A lone phenylalanine, the only aromatic residue of the site, lay on a helix near a strand of mostly nonpolar side chains, with charged residues scattered around them. This surface belonged to a DUF1330 domain-containing protein from Cytophagales, and the binder was a nanobody. The structures and outcomes reported here were computed, and remain plausible but untested predictions.

Target sequence: MPPTQVYYTLLVYIREGQESIYQDYENKVLPLLPKYKGKLELRLKNSITSPNHPDEIHVVSFPTIADFEAYRNDPKRLSLARLFEASVAKAVLIQGIKVDSESSG

Starting nanobody: QVQLQESGGGLVQAGGSLRLSCAASGSGFRILYSGWYRQAPGKEREFVATINLFGDTRYADSVKGRFTISRDNAKNTVYLQMNSLKPEDTAVYYCAVFVERNGGTIEWEWYWGQGTQVTVSS

Residues were numbered sequentially along each chain, without an antibody scheme. At the outset, the binder's CDR3 ran along the target's strand from A91 to I94 and also reached its F84, E85 and R72. Each design was compared with the baseline, the best sequence up to that point.

The first design changed R to K at position 58 in CDR2, where the arginine grazed the target's R82. With lysine in the sequence, predicted affinity was about the same. K58 sat close to R82, so the pairing of like charges remained, and the edit was not kept.

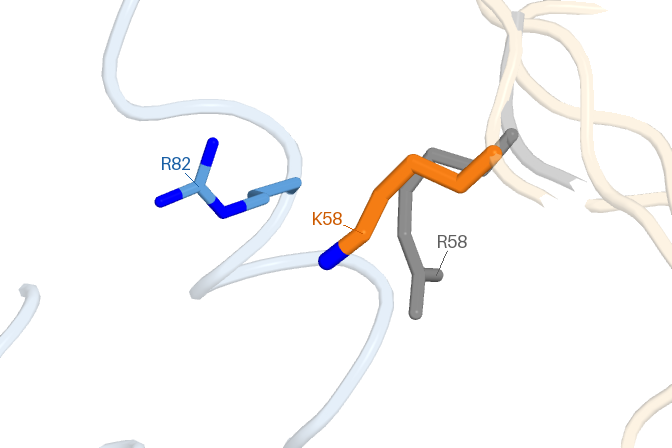
R to K at position 58 beside the target's R82, with the old side chain gray, the new one orange and target residues blue. Each close-up shows one of several predicted models, with close polar atoms joined by dashes; the text goes by what most predictions agree on, which may be fewer bonds.

Also in CDR2, F to D at position 54 replaced a ring that rested on the target's L78. This variant was predicted to be a stronger binder and became the baseline. D54 made no lasting contact, so the contacts did not explain the gain, although the ring was evidently dispensable.

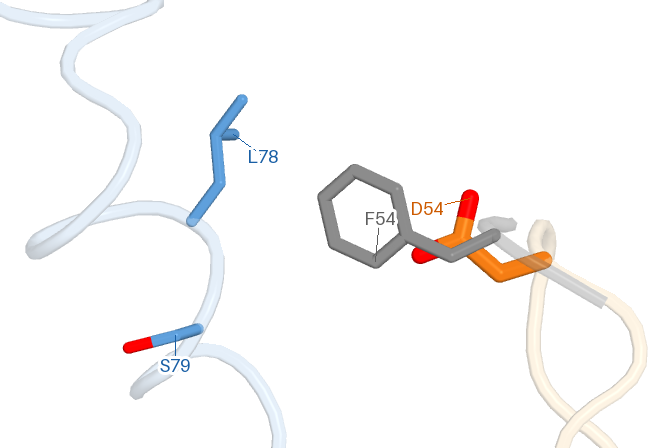
F to D at position 54, with the target's L78 and S79.

In CDR3, T to A at position 105 shortened a side chain lying against the target's I94. The modelled interface was about as good as before, and the edit was set aside. Alanine only brushed the target's V92, L93 and I94, suggesting that threonine had contributed little.

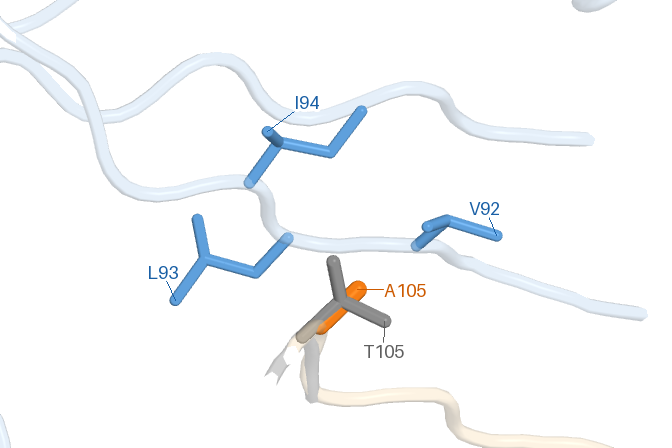
T to A at position 105, with the target's V92, L93 and I94.

The next design combined Y to R at position 33 and S to A at position 34, in CDR1, with D to S at position 56. Of the old residues, only Y33 touched the target, at R82 and E85. When these edits were introduced, predicted binding improved, and all three were carried forward. R33 lay against E85 alone, A34 and S56 stayed out of contact, and the binder's W110 lost its packing on the target's A89. A positive charge beside E85 was a plausible benefit, but no edit was tested separately.

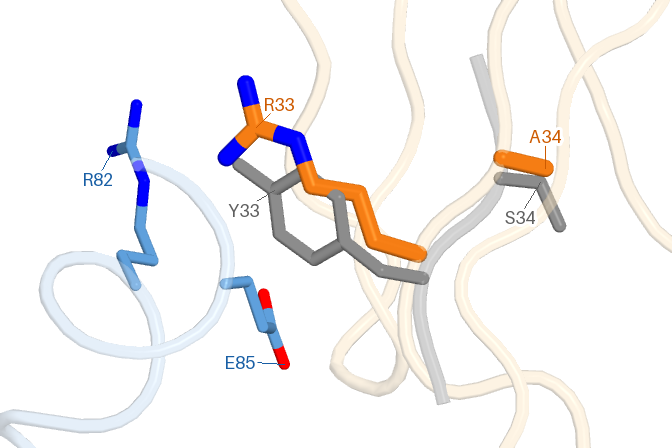
Y to R at position 33 and S to A at position 34, with the target's R82 and E85.

E to W at position 109 altered a CDR3 residue that leaned on the target's K90. The computed outlook for binding was unfavorable, and glutamate was retained. Tryptophan still met K90, but presumably could not replace a negative charge next to the lysine.

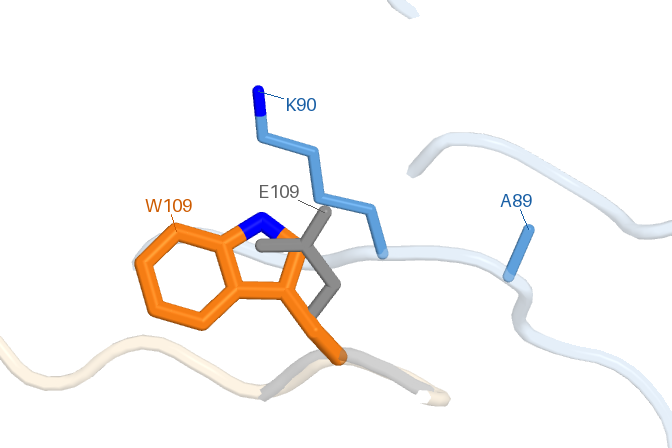
E to W at position 109, with the target's A89 and K90.

E to D at position 107 removed one methylene from a CDR3 side chain resting on the target's V92. With aspartate in place, predicted affinity was far lower, and the edit was discarded. The contact with V92 persisted. Aspartate probably offered the valine less nonpolar surface and held its charge closer, and it is also poorly suited to strands.

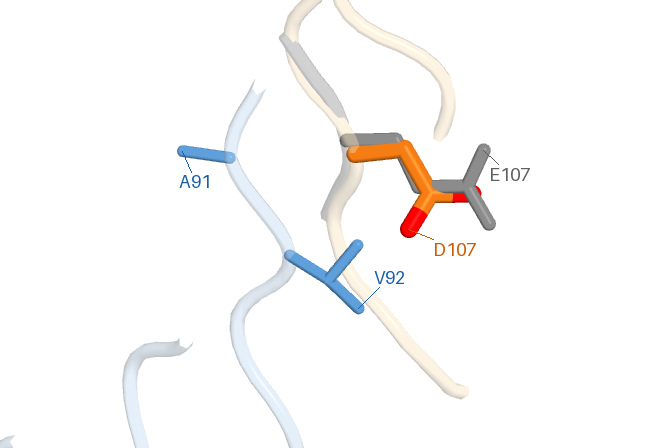
E to D at position 107, with the target's A91 and V92.

Three CDR3 edits came together next: F to W at position 98, E to D at position 100 and I to L at position 106. F98 had packed against the target's F84 and E85, E100 had formed a salt bridge with its R72, and I106 had met its L93 through both side chain and backbone. The variant was predicted to be a much weaker binder and was dropped. It could not be placed reliably on the target, leaving no contacts from which to single out a cause.

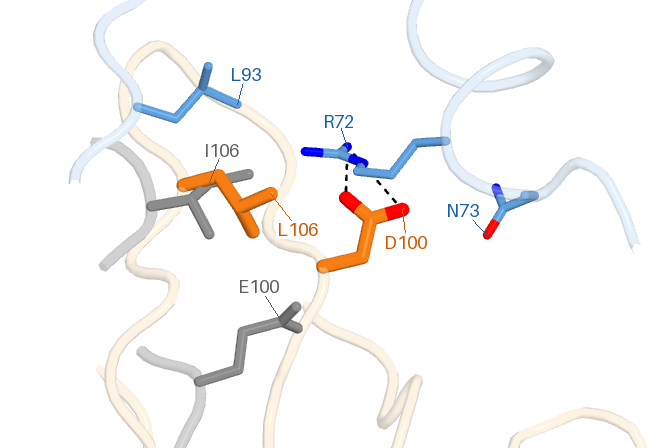
I to L at position 106 and E to D at position 100, with the target's R72, N73 and L93.

L to T at position 32, where the CDR1 leucine skimmed the target's E85, was paired with I to V at position 106, the partner of the target's L93. The modelled interface was far poorer, and neither edit was kept. T32 lost touch with the target, while V106 preserved the backbone hydrogen bond to L93 but no longer packed against it. Valine may have been too short, although the edit at position 32 could also have contributed.

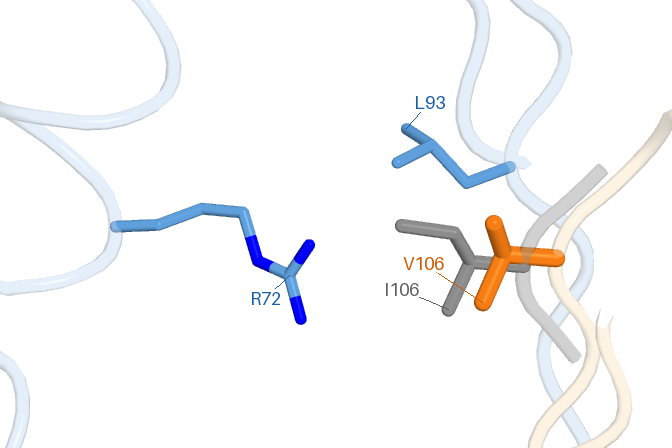
I to V at position 106, with the target's R72 and L93.

The same two contacts were varied with L to I at position 32 and I to E at position 106. On their introduction, predicted binding weakened, and the baseline stood. I32 still skimmed the target's E85. E106 kept both contacts with the target's L93 and formed a salt bridge with its R72, but came near the like charge of its E69. Meanwhile the binder's E100 lost its own bridge to R72, and T105 slipped off the target's I94. The new glutamate seemed to displace an existing charge pair without adding one.

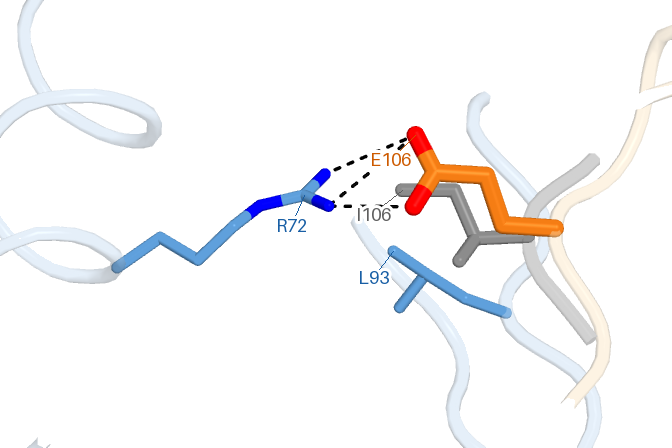
I to E at position 106, with the target's R72 and L93.

E to I at position 107 returned to the side chain lying on the target's V92. The computed outlook for binding was favorable, and this design became the baseline. I107 packed on the same valine, while the binder's T105 loosened from the target's I94. The ordering of isoleucine over glutamate over aspartate suggested a preference for a nonpolar, strand-favoring residue.

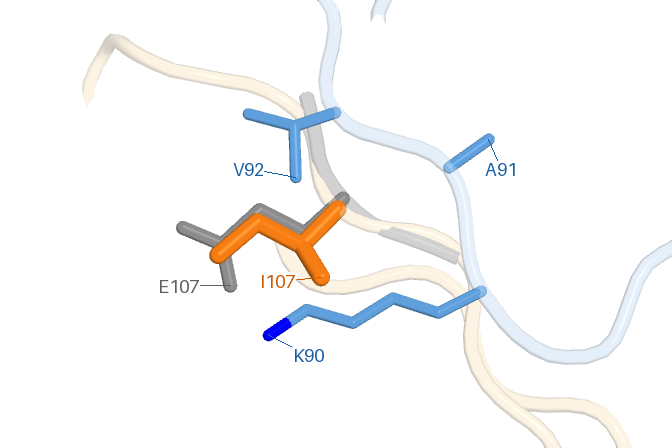
E to I at position 107, with the target's K90, A91 and V92.

F to Y at position 98 was then combined with I to V at position 106, altering the residues that covered the target's F84, E85 and L93. With both in the sequence, predicted affinity fell sharply, and they were abandoned. Y98 only grazed F84 and E85, and V106 again kept just its backbone bond. The binder's W108 also lost F84, its W110 lost a hydrogen bond to the target's V88, and its R30 moved away from the target's R72. Packing appeared to loosen broadly, through either edit or both.

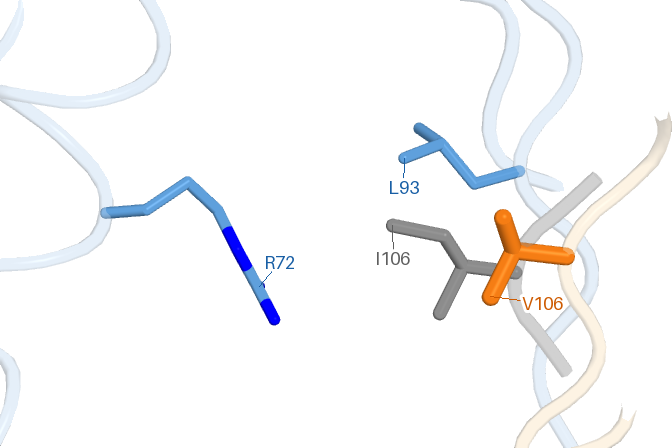
I to V at position 106, with the target's R72 and L93.

F to L at position 98, made alone, replaced the ring that lay on the target's F84 and E85. This variant was expected to be a far weaker binder and was not adopted. Leucine reached E85 but not F84, which implied that contact between the two aromatic rings was central to the interface.

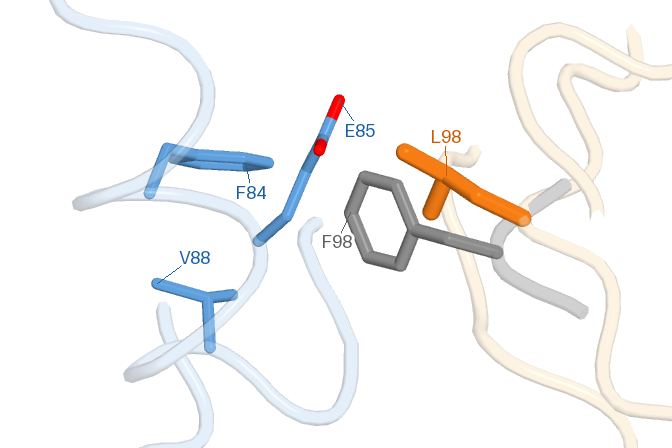
F to L at position 98, with the target's F84, E85 and V88.

G to T at position 28, a CDR1 residue clear of the target, accompanied T to A at position 105, which by now only brushed the target's V92, L93 and I94. The modelled interface was roughly equal to that of the baseline, which stayed. Neither position changed its contacts, and although the binder's R30 left the like-charged R72 of the target, no benefit was apparent.

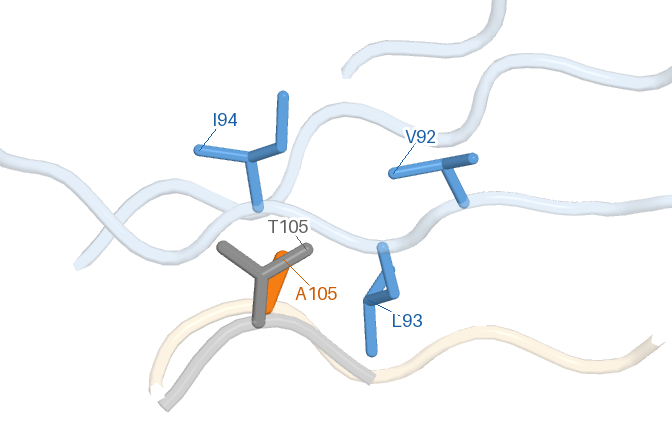
T to A at position 105, with the target's V92, L93 and I94.

Another design joined F to H at position 98, I to D at position 106 and W to N at position 110. F98 and I106 had covered the target's F84, E85 and L93, while W110 had rested on its E85 and hydrogen-bonded to the backbone of its E85, V88 and A89. When these were introduced, predicted binding was greatly weakened, and all were rejected. No dependable binding geometry emerged, perhaps because three hydrophobic contacts had turned polar at once.

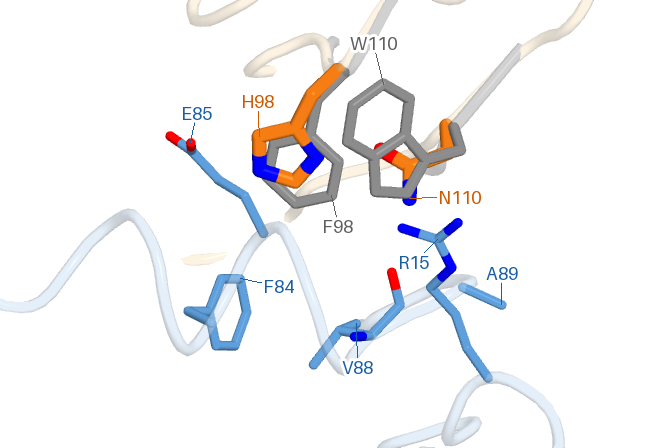
W to N at position 110 and F to H at position 98, laid onto the baseline's pose, with the target's F84, E85, V88 and A89.

W to F at position 108 reduced a CDR3 ring system that spanned the target's F84, A91 and L93. The computed outlook for binding was negative, so tryptophan stayed. F108 retained F84, A91 and the backbone hydrogen bond to A91, but lost L93, probably because a single ring could not reach across all three.

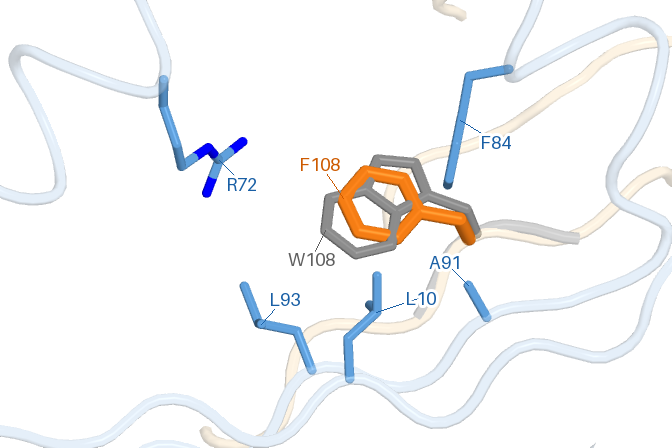
W to F at position 108, with the target's L10, F84, A91 and L93.

T to A at position 105, at the light contact with the target's V92, L93 and I94, was then tried alone on this baseline. With alanine present, predicted affinity was essentially unchanged, and the edit was not retained. The light contact remained, while the binder's W110 shifted its packing from the target's E85 to A89, apparently an even exchange.

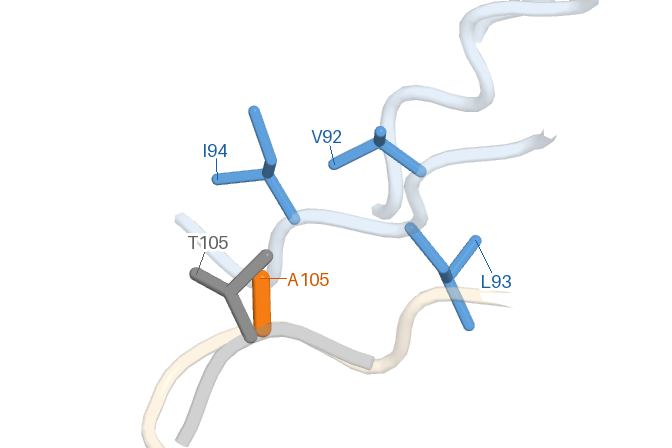
T to A at position 105, with the target's V92, L93 and I94.

A to G at position 34 removed a methyl group that had no stable contact with the target. The variant was predicted to bind much like the baseline, and alanine remained. Glycine made no contact either, consistent with a position outside the interface.

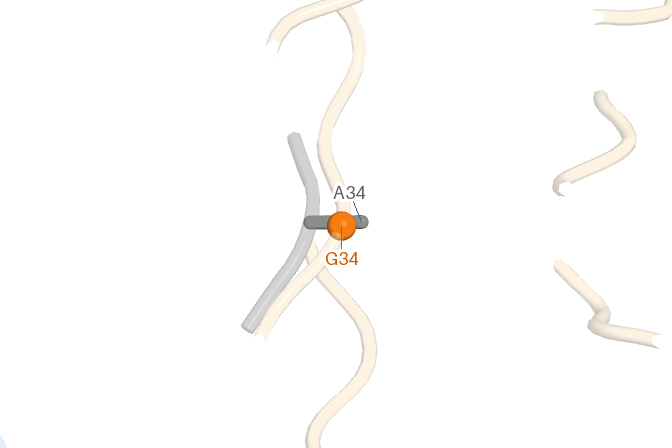
A to G at position 34, with no target residue near enough to draw.

R to Q at position 101 neutralized a CDR3 residue that did not engage the target. The modelled interface was neither clearly better nor worse, and arginine was kept. Glutamine also stayed clear, so this charge probably mattered little.

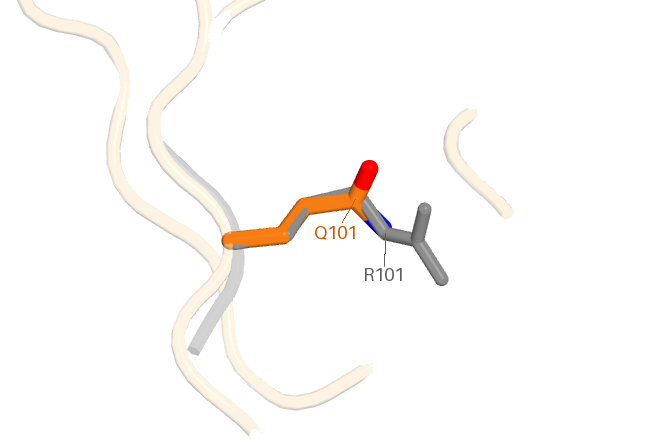
R to Q at position 101, with no target residue near enough to draw.

D to G at position 54, which had no lasting contact, was combined with T to A at position 105, which brushed the target's V92, L93 and I94. When both were introduced, predicted binding improved, and both were kept. Contacts at the two positions were unchanged and did not account for this. Because the alanine alone had been neutral on the same baseline, the gain probably required the glycine, which may have let CDR2 relax.

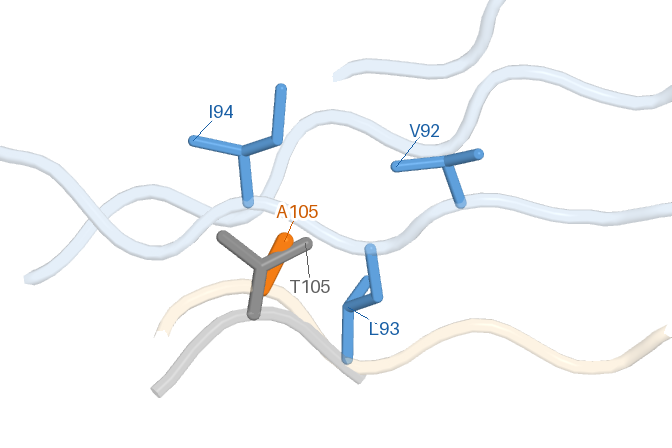
T to A at position 105, with the target's V92, L93 and I94.

This design was the best overall and was predicted to bind far better than the starting nanobody. It carried R33, A34, G54, S56, A105 and I107, and in its confidently modelled interface R33 formed a salt bridge with the target's E85.

Final nanobody: QVQLQESGGGLVQAGGSLRLSCAASGSGFRILRAGWYRQAPGKEREFVATINLGGSTRYADSVKGRFTISRDNAKNTVYLQMNSLKPEDTAVYYCAVFVERNGGAIIWEWYWGQGTQVTVSS

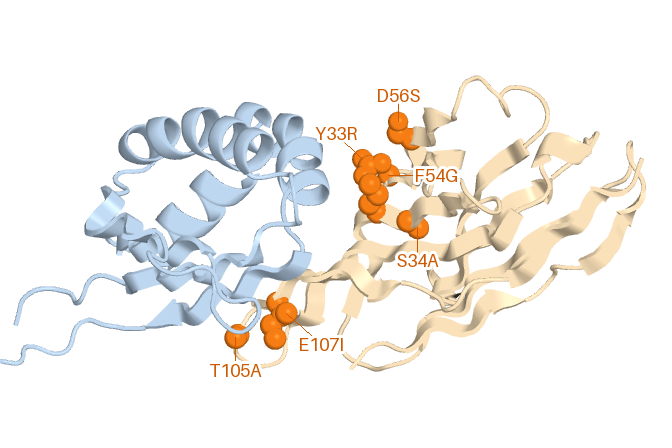
The final complex, with the target pale blue, the binder pale orange and side chains that differ from the start as orange spheres.

For this target, the predictions favored a CDR3 laid along the exposed strand, with backbone hydrogen bonds from binder positions 106, 108 and 110 to the target's L93, A91 and A89. They favored phenylalanine at position 98 against the target's F84, tryptophan at position 108 spanning its F84, A91 and L93, and isoleucine at position 107 on its V92. Around this core, they favored glutamate at position 109 beside the target's K90, and a small residue at position 54. The best design also had I106 on the target's L93, W110 and R33 against its E85, and E100 paired with its R72, although these positions were only ever varied alongside others. Binder positions 34, 58, 101 and 105 tolerated the edits tried. The predictions argued against smaller side chains at positions 98 and 108, aspartate at position 107, tryptophan at position 109 and, less certainly, any shortening or added charge at position 106.